Interviewer: The target is an MPN domain-containing protein from Rhodothermales, and the sequence may be one domain of it.
Target sequence: MDGAARGAYRDALFSGVPIYTTRLVRERTFSFPTRDQVRSPADAAAVLAEYFADRDREEFVVVFLDTANTLTGLHVASVGGLAASIVEPRQVFKAAVLANAAAILVAHQHPSGNPEPSREDVAVTRQLVEAGKVMGIPVHDHLIITDRGEDGRPSYTSLAERGLV
Starting binder, 88 residues: DTEEEIFDNEPDADLFILFVDLVLDFIDALGNGDPVLPNGDDFSLNFKEAIRKVRKNGDEQSKKILRRILKSFRKYFKSKGLKFDWFS

Predicted structure:
């Protein structure tokens, strides 16, 4: 093995052009006081509603799961409304592979309270499901979180329950 | 200050990312509605080369993940009725 592979890599570039690699950096920790396993869409929605409660911008998030469906990490794949941002399967699955996820779940919020998936929501879900089949990292669900406050419980739509996953 | 070091202890990212990028290029081609597999000389050569590099130089975790992805990739081709003989 060439232990100088990283040095040769730098030497092969133009002078002064940095070479970057992709890796996960733990940015911060979000603690969930009541659960660490996602056994149902309701479990996932409860955790995600707590995460989204203090977000001041719309986010599309990827939840990493191990073989026991324990939440092992969360990655924000896009910030801003879906019309203003694009969720790329490449960035989702590069992160999931680096996190060694056994499966993923994706979620975003509709601040309007509208529970219906948009055409863009369905399209990105289809793309992610297909990519997951190829990568061997299944997409368990896509959750749309709406904070309606009815009964004090988080409101959500599961695209898996709609037959769209 | 030490968070980056924790993630640097993962599989050799350079070799692994090369392979993942090639698989994702394939997925992008599929996502554009093209049912035909990427079969250009560049894709096939790069795909075989990435597999060889991970098998030869990758750590055990990278090799394990490679085997998992290749198994899933074969299942996917079979499910679509597509011929998959790049590994010979």
């Amino acid at each position: 093995m060439d232990g100088a592979a990283r040095g040769a890599y730098r030497d092969a570039l133009f002078s002064g052009v940095p070479i970057y690699t992709t890796r996960l950096v733990r940015e911060r920790t979000f603690s969930f006081p009541t659960r660490d396993q996602v056994r149902s869409p309701a479990d996932a929605a409860a955790v995600l509603a707590e995460y989204f409660a203090d977000r001041d911008r719309e986010e599309f998030v990827v939840v990493f799961l191990d073989t026991a469906n324990t939440l092992t990490g969360l990655h924000v794949a896009s910030v801003g409304g879906l019309a203003a941002s694009i969720v790329e399967p490449r960035q989702v699955f590069k992160a999931a592979v680096l996190a060694n996820a056994a499966a993923i779940l994706v979620a975003h919020q509709h601040p309007s309270g509208n529970p219906e998936p948009s055409r863009e929501d369905v399209a990105v879900t289809r793309q992610l499901v297909e990519a997951g089949k190829v990568m061997g990292i299944p997409v368990h669900d896509h959750l749309i979180i709406t904070d309606r406050g009815e009964d004090g419980r988080p409101s959500y739509t599961s695209l898996a329950e709609r037959g769209l996953v | 200050d030490t968070e980056e070091e924790i993630f640097d202890n993962e599989p050799d990212a350079d070799l692994f990312i090369l392979f993942v990028d090639l698989v994702l290029d394939f997925i992008d081609a599929l996502g554009n509605g093209d049912p035909v597999l990427p079969n250009g000389d560049d894709f096939s050569l790069n795909f075989k080369e990435a597999i060889r590099k991970v098998r030869k130089n990758g750590d055990e975790q990278s090799k394990k993940i490679l085997r998992r992805i290749l198994k899933s990739f074969r299942k996917y081709f079979k499910s679509k009725g597509l011929k998959f003989d790049w590994f010979s």
What does the site look like?

Designer: On the target it combines a helix from Pro89 to Ala99, a loop from Thr21 to Arg26, and the stretch from Glu130 to Gly136. Arg23, Arg90 and Lys94 bring positive charge; Val97, Leu98, Val134 and Met135 are greasy. The binder covers it mainly with its first and third helices. All of this is computed, structures and outcomes alike: each effect comes from an interface score given by a structure prediction model, and no experiment confirms any of it.

Interviewer: The first variant puts glycine in place of Glu4 and histidine in place of Ile27. Glu4, in a loop, packs on the target's Val25; Ile27, in helix 1, packs on its Ala131 and Val134. Does that give the target a stronger partner than the starting design?

Designer: Yes, a much stronger one by prediction, and it becomes the current lead. His27 now hydrogen-bonds to the target's Glu130 and still packs on Val134, while Gly4 only grazes Arg26. The binder also shifts, so credit can't be divided, but a polar ring probably suits a spot beside an acid better than isoleucine does.

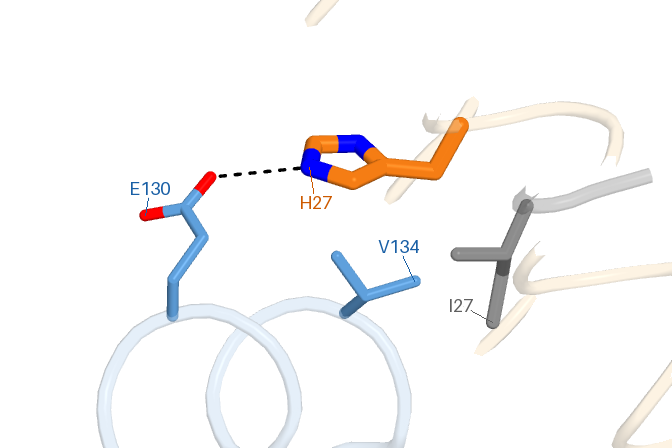
Histidine in place of Ile27, near the target's Glu130 and Val134 (old side chain gray, new one orange, target residues blue; old binder laid onto the new pose). These views use one predicted model apiece and draw its polar contacts as dashes; the text follows the consensus of the predictions, so the two can differ.

Interviewer: Next, valine in place of Ile17, lysine in place of Arg68 and alanine in place of Ser72. Ile17 packs on the target's Lys94 and Leu98, Arg68 hydrogen-bonds to Asn100 and the backbone of Ala101, and Ser72 bonds to the backbone of Met135 and Gly136. Does binding go down?

Designer: Yes, the predicted binding goes down sharply, and the current lead stays. The model no longer places the binder with confidence, so there are no new contacts to read. Three contact residues change at once; perhaps the smaller valine fills less of the greasy patch, but nothing here isolates it.

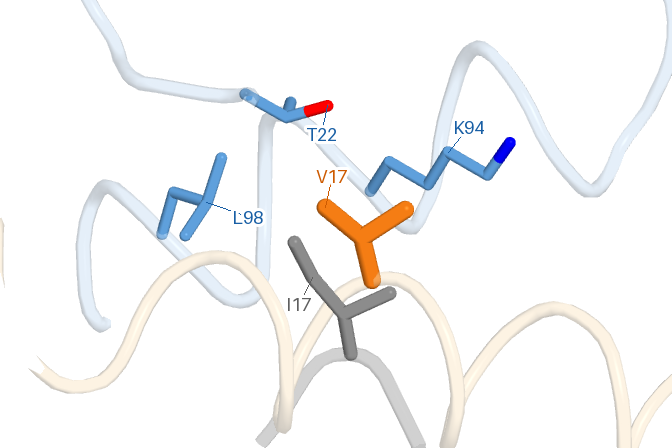
Valine in place of Ile17, near the target's Thr22, Lys94 and Leu98.

Interviewer: Now lysine in place of Glu10 and proline in place of Ala13, both in helix 1. Glu10 forms a salt bridge with the target's Arg23, and Ala13 lightly touches Leu98. Is this variant a stronger or weaker binder than the current lead?

Designer: Far weaker, as modelled, so the lead is unchanged. Lys10 holds no steady contact, and Pro13 only brushes Thr21, Thr22 and Leu98. The likely reason is charge: lysine would repel Arg23 where glutamate attracts it. Proline inside a helix may add to the damage.

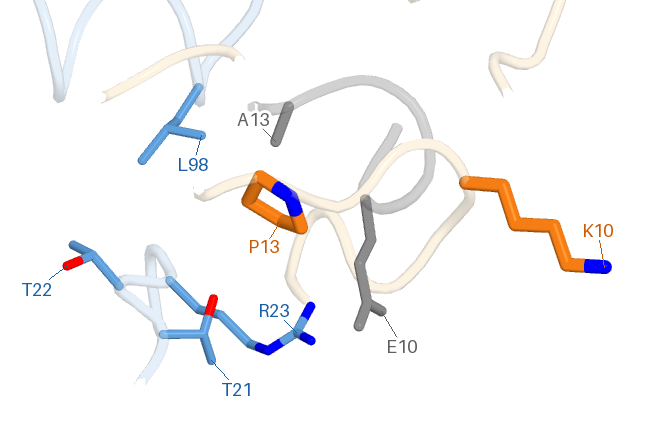
Lysine in place of Glu10 and proline in place of Ala13, near the target's Thr21, Thr22, Arg23 and Leu98.

Interviewer: Leucine in place of Asp1, glutamine in place of Thr2 and tyrosine in place of Asp21. Asp1 packs on the target's Thr29, Thr2 barely reaches Arg26, and Asp21, in helix 1, makes salt bridges with Arg90 and Lys94. Is it the better binder?

Designer: No, it is predicted to be a much poorer one, and it is dropped. The pose is too uncertain to give contacts. Tyrosine carries no negative charge to pair with Arg90 and Lys94, which probably matters, though the two loop edits came along with it.

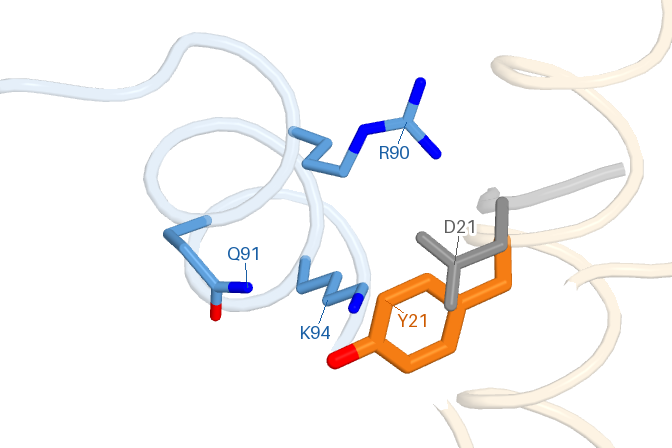
Tyrosine in place of Asp21, near the target's Arg90, Gln91 and Lys94 (variant laid onto the earlier design's pose).

Interviewer: Serine in place of Glu3, leucine in place of Ile17 and lysine in place of Arg68. Glu3 grazes the target's Glu27, and the other two contacts are as before: Ile17 on Lys94 and Leu98, Arg68 on Asn100 and Ala101. A stronger partner than the current lead?

Designer: No, a far weaker one by prediction, and the lead stands. Leu17 actually gains Thr22 while keeping Lys94 and Leu98. Lys68 keeps its bond to the backbone of Ala101 but loses Asn100, perhaps because lysine has fewer hydrogen-bonding groups than arginine.

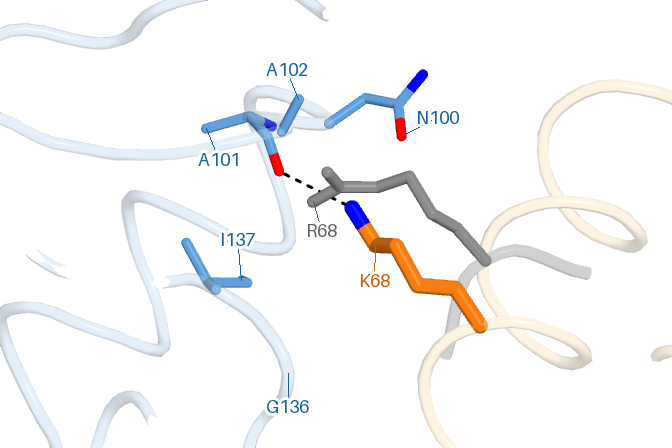
Lysine in place of Arg68, near the target's Asn100, Ala101, Ala102, Gly136 and Ile137.

Interviewer: Leucine in place of Ile17 again, this time with leucine in place of Gln61. Gln61, in helix 3, only lightly touches the target's Leu98 and Asn100. Does binding go down?

Designer: No, it goes up instead, plainly, in the prediction. This variant is the new current lead. Leu17 again packs on Thr22, Lys94 and Leu98, and Leu61 packs on Asn100. Swapping a polar side chain for a greasy one probably helps at the edge of this patch, but the two edits aren't separated.

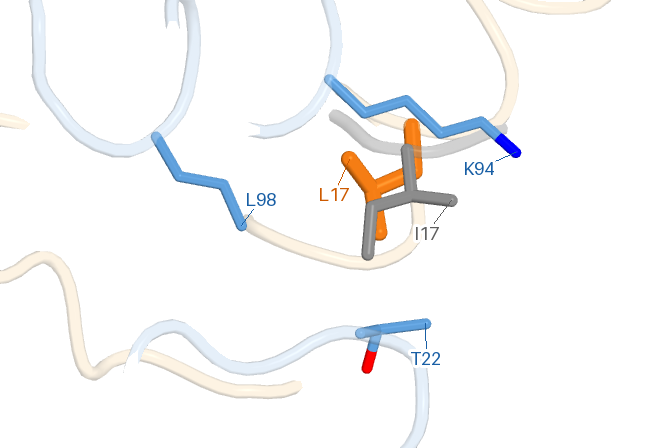
Leucine in place of Ile17, near the target's Thr22, Lys94 and Leu98.

Interviewer: Threonine in place of Asp8, tyrosine in place of Asp28 and alanine in place of Ser72. Asp8 has no steady contact, Asp28 forms a salt bridge with the target's Arg90, and Ser72 hydrogen-bonds to the backbone of Met135. Stronger or weaker?

Designer: Stronger, by a plain predicted margin, and it takes over as the current lead. Ala72 trades the hydrogen bond for packing on Met135, a greasy neighbor that may suit it. Tyr28 merely grazes Pro89, Arg90 and Ala131, and Thr8 still touches nothing steadily. Which edit helps is unresolved.

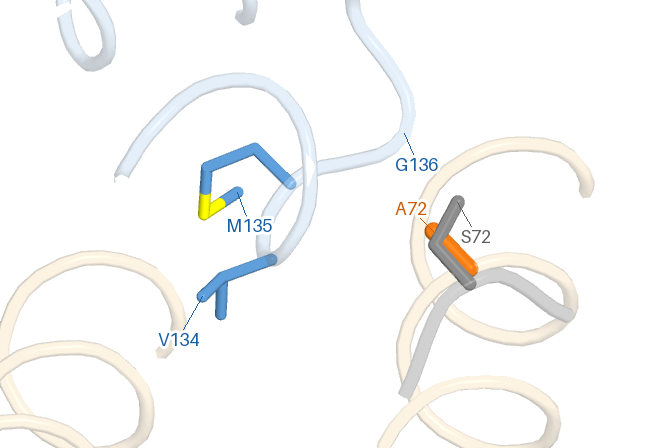
Alanine in place of Ser72, near the target's Val134, Met135 and Gly136.

Interviewer: Lysine in place of Glu5, valine in place of Phe7 and phenylalanine in place of Val20. Glu5 grazes the target's Leu24 and Arg26, Phe7 packs on Leu24 and Leu98, and Val20 packs on Lys94, Val97 and Met135. Is this the better binder?

Designer: No, a much poorer one, the model predicts, so the lead holds. No trustworthy pose emerges. Phenylalanine is much larger than valine and may not fit at position 20, but the other two edits could share the blame.

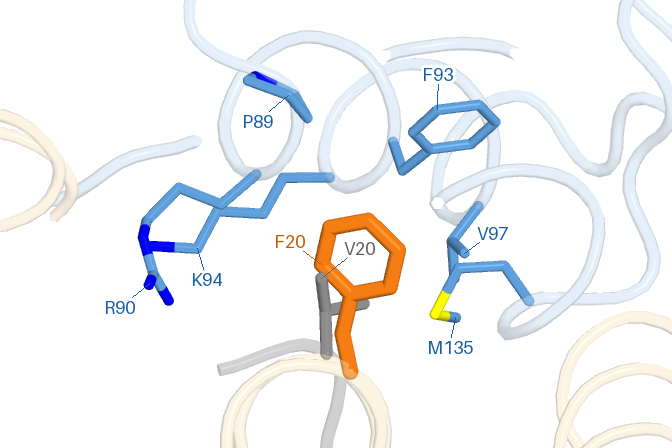
Phenylalanine in place of Val20, near the target's Pro89, Arg90, Phe93, Lys94, Val97 and Met135 (variant laid onto the earlier design's pose).

Interviewer: Proline in place of Glu10 and phenylalanine in place of Tyr76. Glu10 still pairs with the target's Arg23, and Tyr76, in helix 3, packs on Val134. Does the target get a stronger partner?

Designer: No, a far weaker one is expected, and the lead remains. The binder's placement is lost. Proline removes the charge that pairs with Arg23 and tends to disrupt helices, so it is a reasonable suspect.

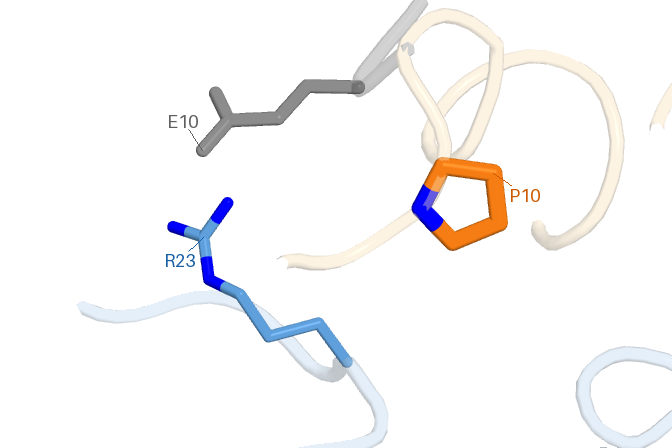
Proline in place of Glu10, near the target's Arg23 (variant laid onto the earlier design's pose).

Interviewer: Phenylalanine in place of Tyr76 again, now with lysine in place of Asp42. Asp42, in helix 2, has no steady contact with the target; Tyr76 packs on Val134. Does binding go down?

Designer: Yes, the computed binding drops heavily, and the variant is set aside. The pose is again unreliable. The contacts don't explain this: phenylalanine lacks only tyrosine's hydroxyl, and Tyr76 makes no hydrogen bond to the target in the current lead.

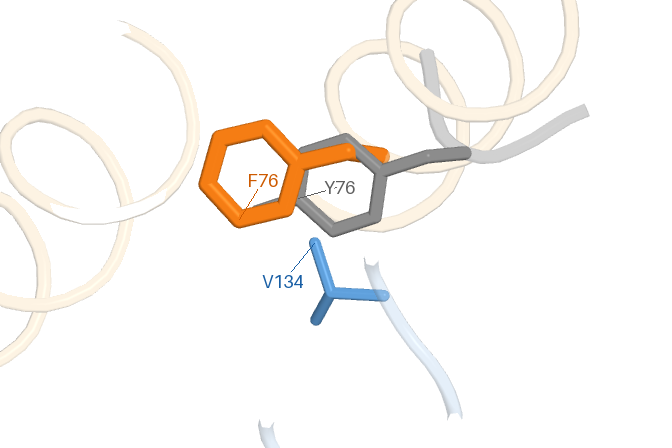
Phenylalanine in place of Tyr76, near the target's Val134.

Interviewer: Tryptophan in place of Asp21 and glutamine in place of Lys64. Asp21 bridges the target's Arg90 and Lys94, while Lys64 barely meets Asn100. Stronger or weaker than the current lead?

Designer: Far weaker, by prediction, and the lead is kept. No contacts can be read with confidence. As with tyrosine, a large uncharged ring can't replace the aspartate's charge, which is the likelier cause given how little Lys64 touches.

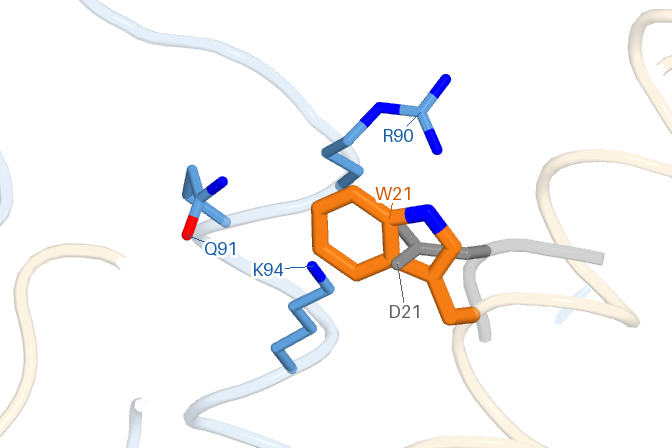
Tryptophan in place of Asp21, near the target's Arg90, Gln91 and Lys94 (variant laid onto the earlier design's pose).

Interviewer: Serine in place of Glu3, threonine in place of Val20 and methionine in place of Leu24. Glu3 grazes the target's Arg26, Val20 packs on Lys94, Val97 and Met135, and Leu24 packs on Arg90, Ala131, Val134 and Met135. A better binder?

Designer: No, a much poorer one as modelled, and the lead doesn't move. The interface can't be placed. Threonine is close to valine in size but more polar, which may suit Val97 and Met135 badly.

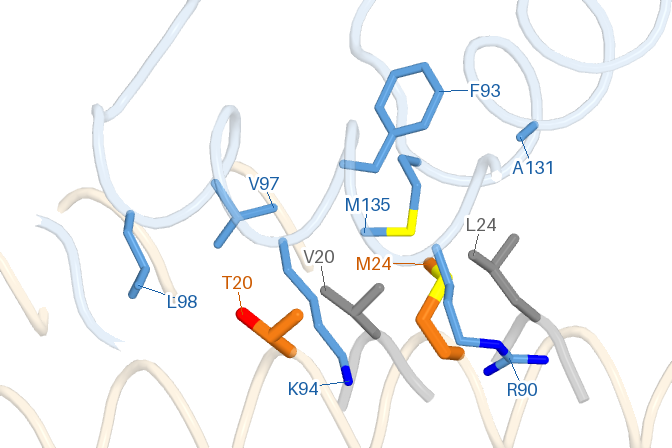
Threonine in place of Val20 and methionine in place of Leu24, near the target's Arg90, Phe93, Lys94, Val97, Leu98, Ala131 and Met135 (variant laid onto the earlier design's pose).

Interviewer: Methionine in place of Leu24 once more, with threonine in place of Glu5 and isoleucine in place of Phe7. Glu5 grazes the target's Leu24 and Arg26, Phe7 packs on Leu24 and Leu98, and the binder's Leu24 sits as before. A stronger partner?

Designer: No, a plainly weaker one in the prediction, so the lead stays. The binder shifts. Met24 gains the target's Phe93 but loses Val134; Ile7 keeps Leu98 but loses the target's Leu24, perhaps because it lacks the broad ring. Thr5 just touches Ala99 and Asn100.

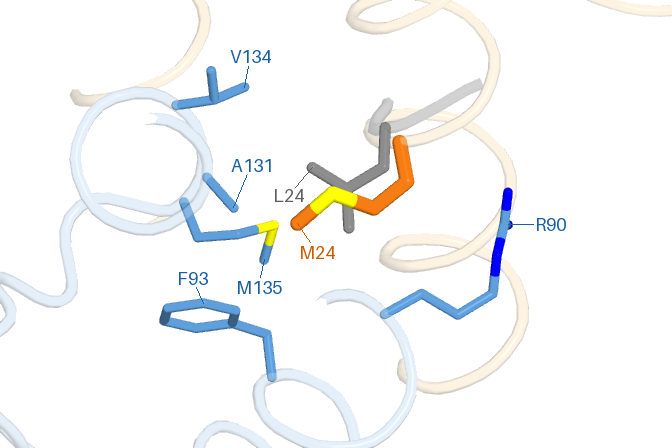
Methionine in place of Leu24, near the target's Arg90, Phe93, Ala131, Val134 and Met135.

Interviewer: Lysine in place of Glu3, glutamine in place of Asp14 and valine in place of Ile65. Glu3 grazes the target's Arg26, Asp14 lightly touches Thr21, and Ile65, in helix 3, packs on Val97, Leu98 and Asn100. Does binding go down?

Designer: Yes, it goes down plainly, by prediction, and the lead survives. Gln14 gains a hydrogen bond to Thr21, and Lys3 now grazes Asp66 on the target. Val65 keeps only Asn100, probably because it is smaller. The pose shifts too, so the loss isn't pinned to one edit.

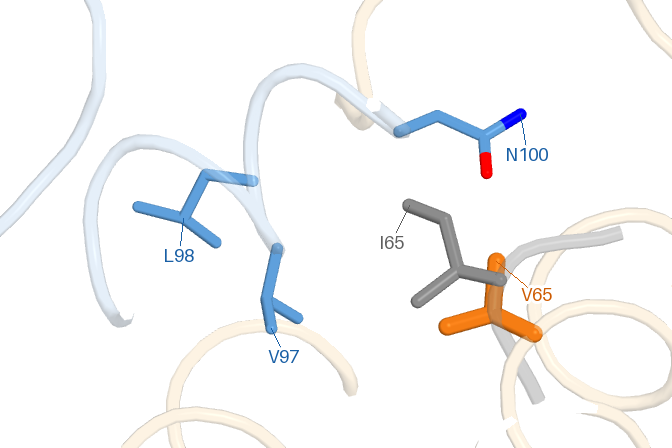
Valine in place of Ile65, near the target's Val97, Leu98 and Asn100.

Interviewer: Glycine in place of Asp21 and leucine in place of Phe73. Asp21 holds the target's Arg90 and Lys94; Phe73, in helix 3, packs on Met135. Stronger or weaker?

Designer: Much weaker, the prediction says, and the lead is untouched. There is no dependable pose. Glycine has no side chain to offer Arg90 and Lys94, a likely cause, though losing the ring at position 73 may matter as well.

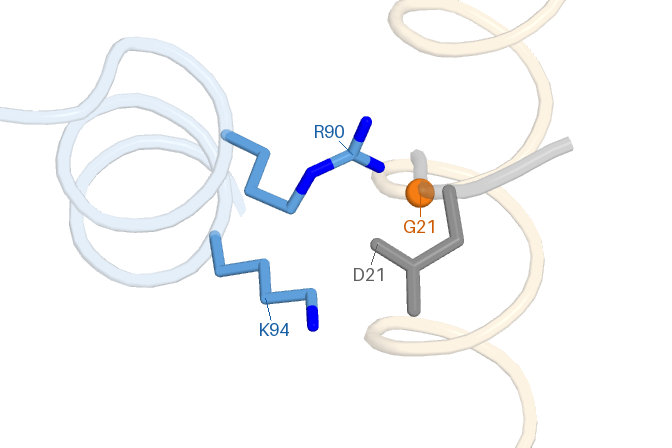
Glycine in place of Asp21, near the target's Arg90 and Lys94 (variant laid onto the earlier design's pose).

Interviewer: Proline in place of Leu24 and glutamine in place of Arg68. Leu24 packs on the target's Arg90, Ala131, Val134 and Met135; Arg68 hydrogen-bonds to Asn100 and to the backbone of Asn100 and Ala101. Is it the better binder?

Designer: No, a far poorer one by prediction, and the current lead stays. The model can't settle the pose. Proline probably disturbs helix 1 in the middle of the interface, but the arginine is lost at the same time.

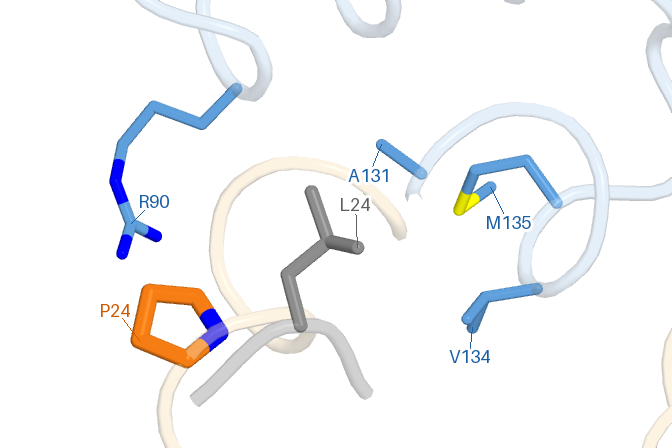
Proline in place of Leu24, near the target's Arg90, Ala131, Val134 and Met135 (variant laid onto the earlier design's pose).

Interviewer: So which design is the overall best?

Designer: The variant with Thr8, Tyr28 and Ala72, which also carries Gly4, His27, Leu17 and Leu61. It is predicted to bind far better than the start.
Final sequence: DTEGEIFTNEPDADLFLLFVDLVLDFHYALGNGDPVLPNGDDFSLNFKEAIRKVRKNGDELSKKILRRILKAFRKYFKSKGLKFDWFS

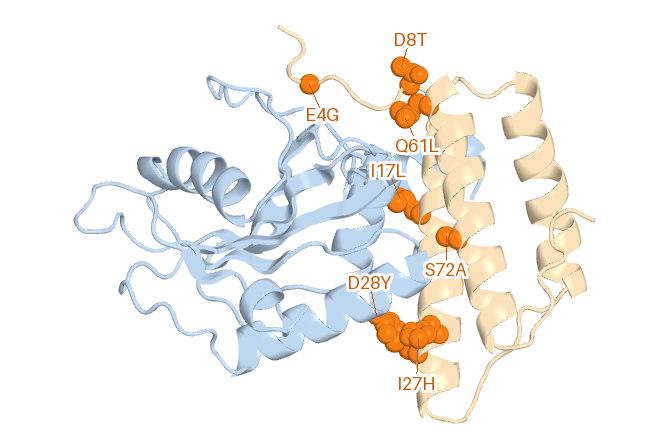
The whole final complex, target pale blue and binder pale orange, with side chains that differ from the start as orange spheres.

Interviewer: What does this target want from a binder?

Designer: The predictions favor acids facing its basic residues: Glu10 for Arg23, and Asp21 for Arg90 and Lys94. Every replacement tried at either position comes with a large predicted loss, though always alongside other edits. Not every acid is needed, since Asp28 gives way to tyrosine in the best design.

Between those charges, they favor a snug greasy surface: Phe7, Leu17, Val20, Leu24 and Ile65 over the target's Leu24, Val97, Leu98, Val134 and Met135. Size seems to matter, as both larger and more polar substitutes at position 20 sit in losing variants, and so do smaller ones at 7 and 65. Leu61 and Ala72 fit at the edges, and His27 suits Glu130.

Arg68 looks worth keeping for Asn100 and Ala101; lysine and glutamine there appear only in variants that fall far behind. Tyr76 also looks worth keeping, for reasons the contacts don't show. What to avoid is proline within helix 1, positive charge facing Arg23, and uncharged residues at position 21.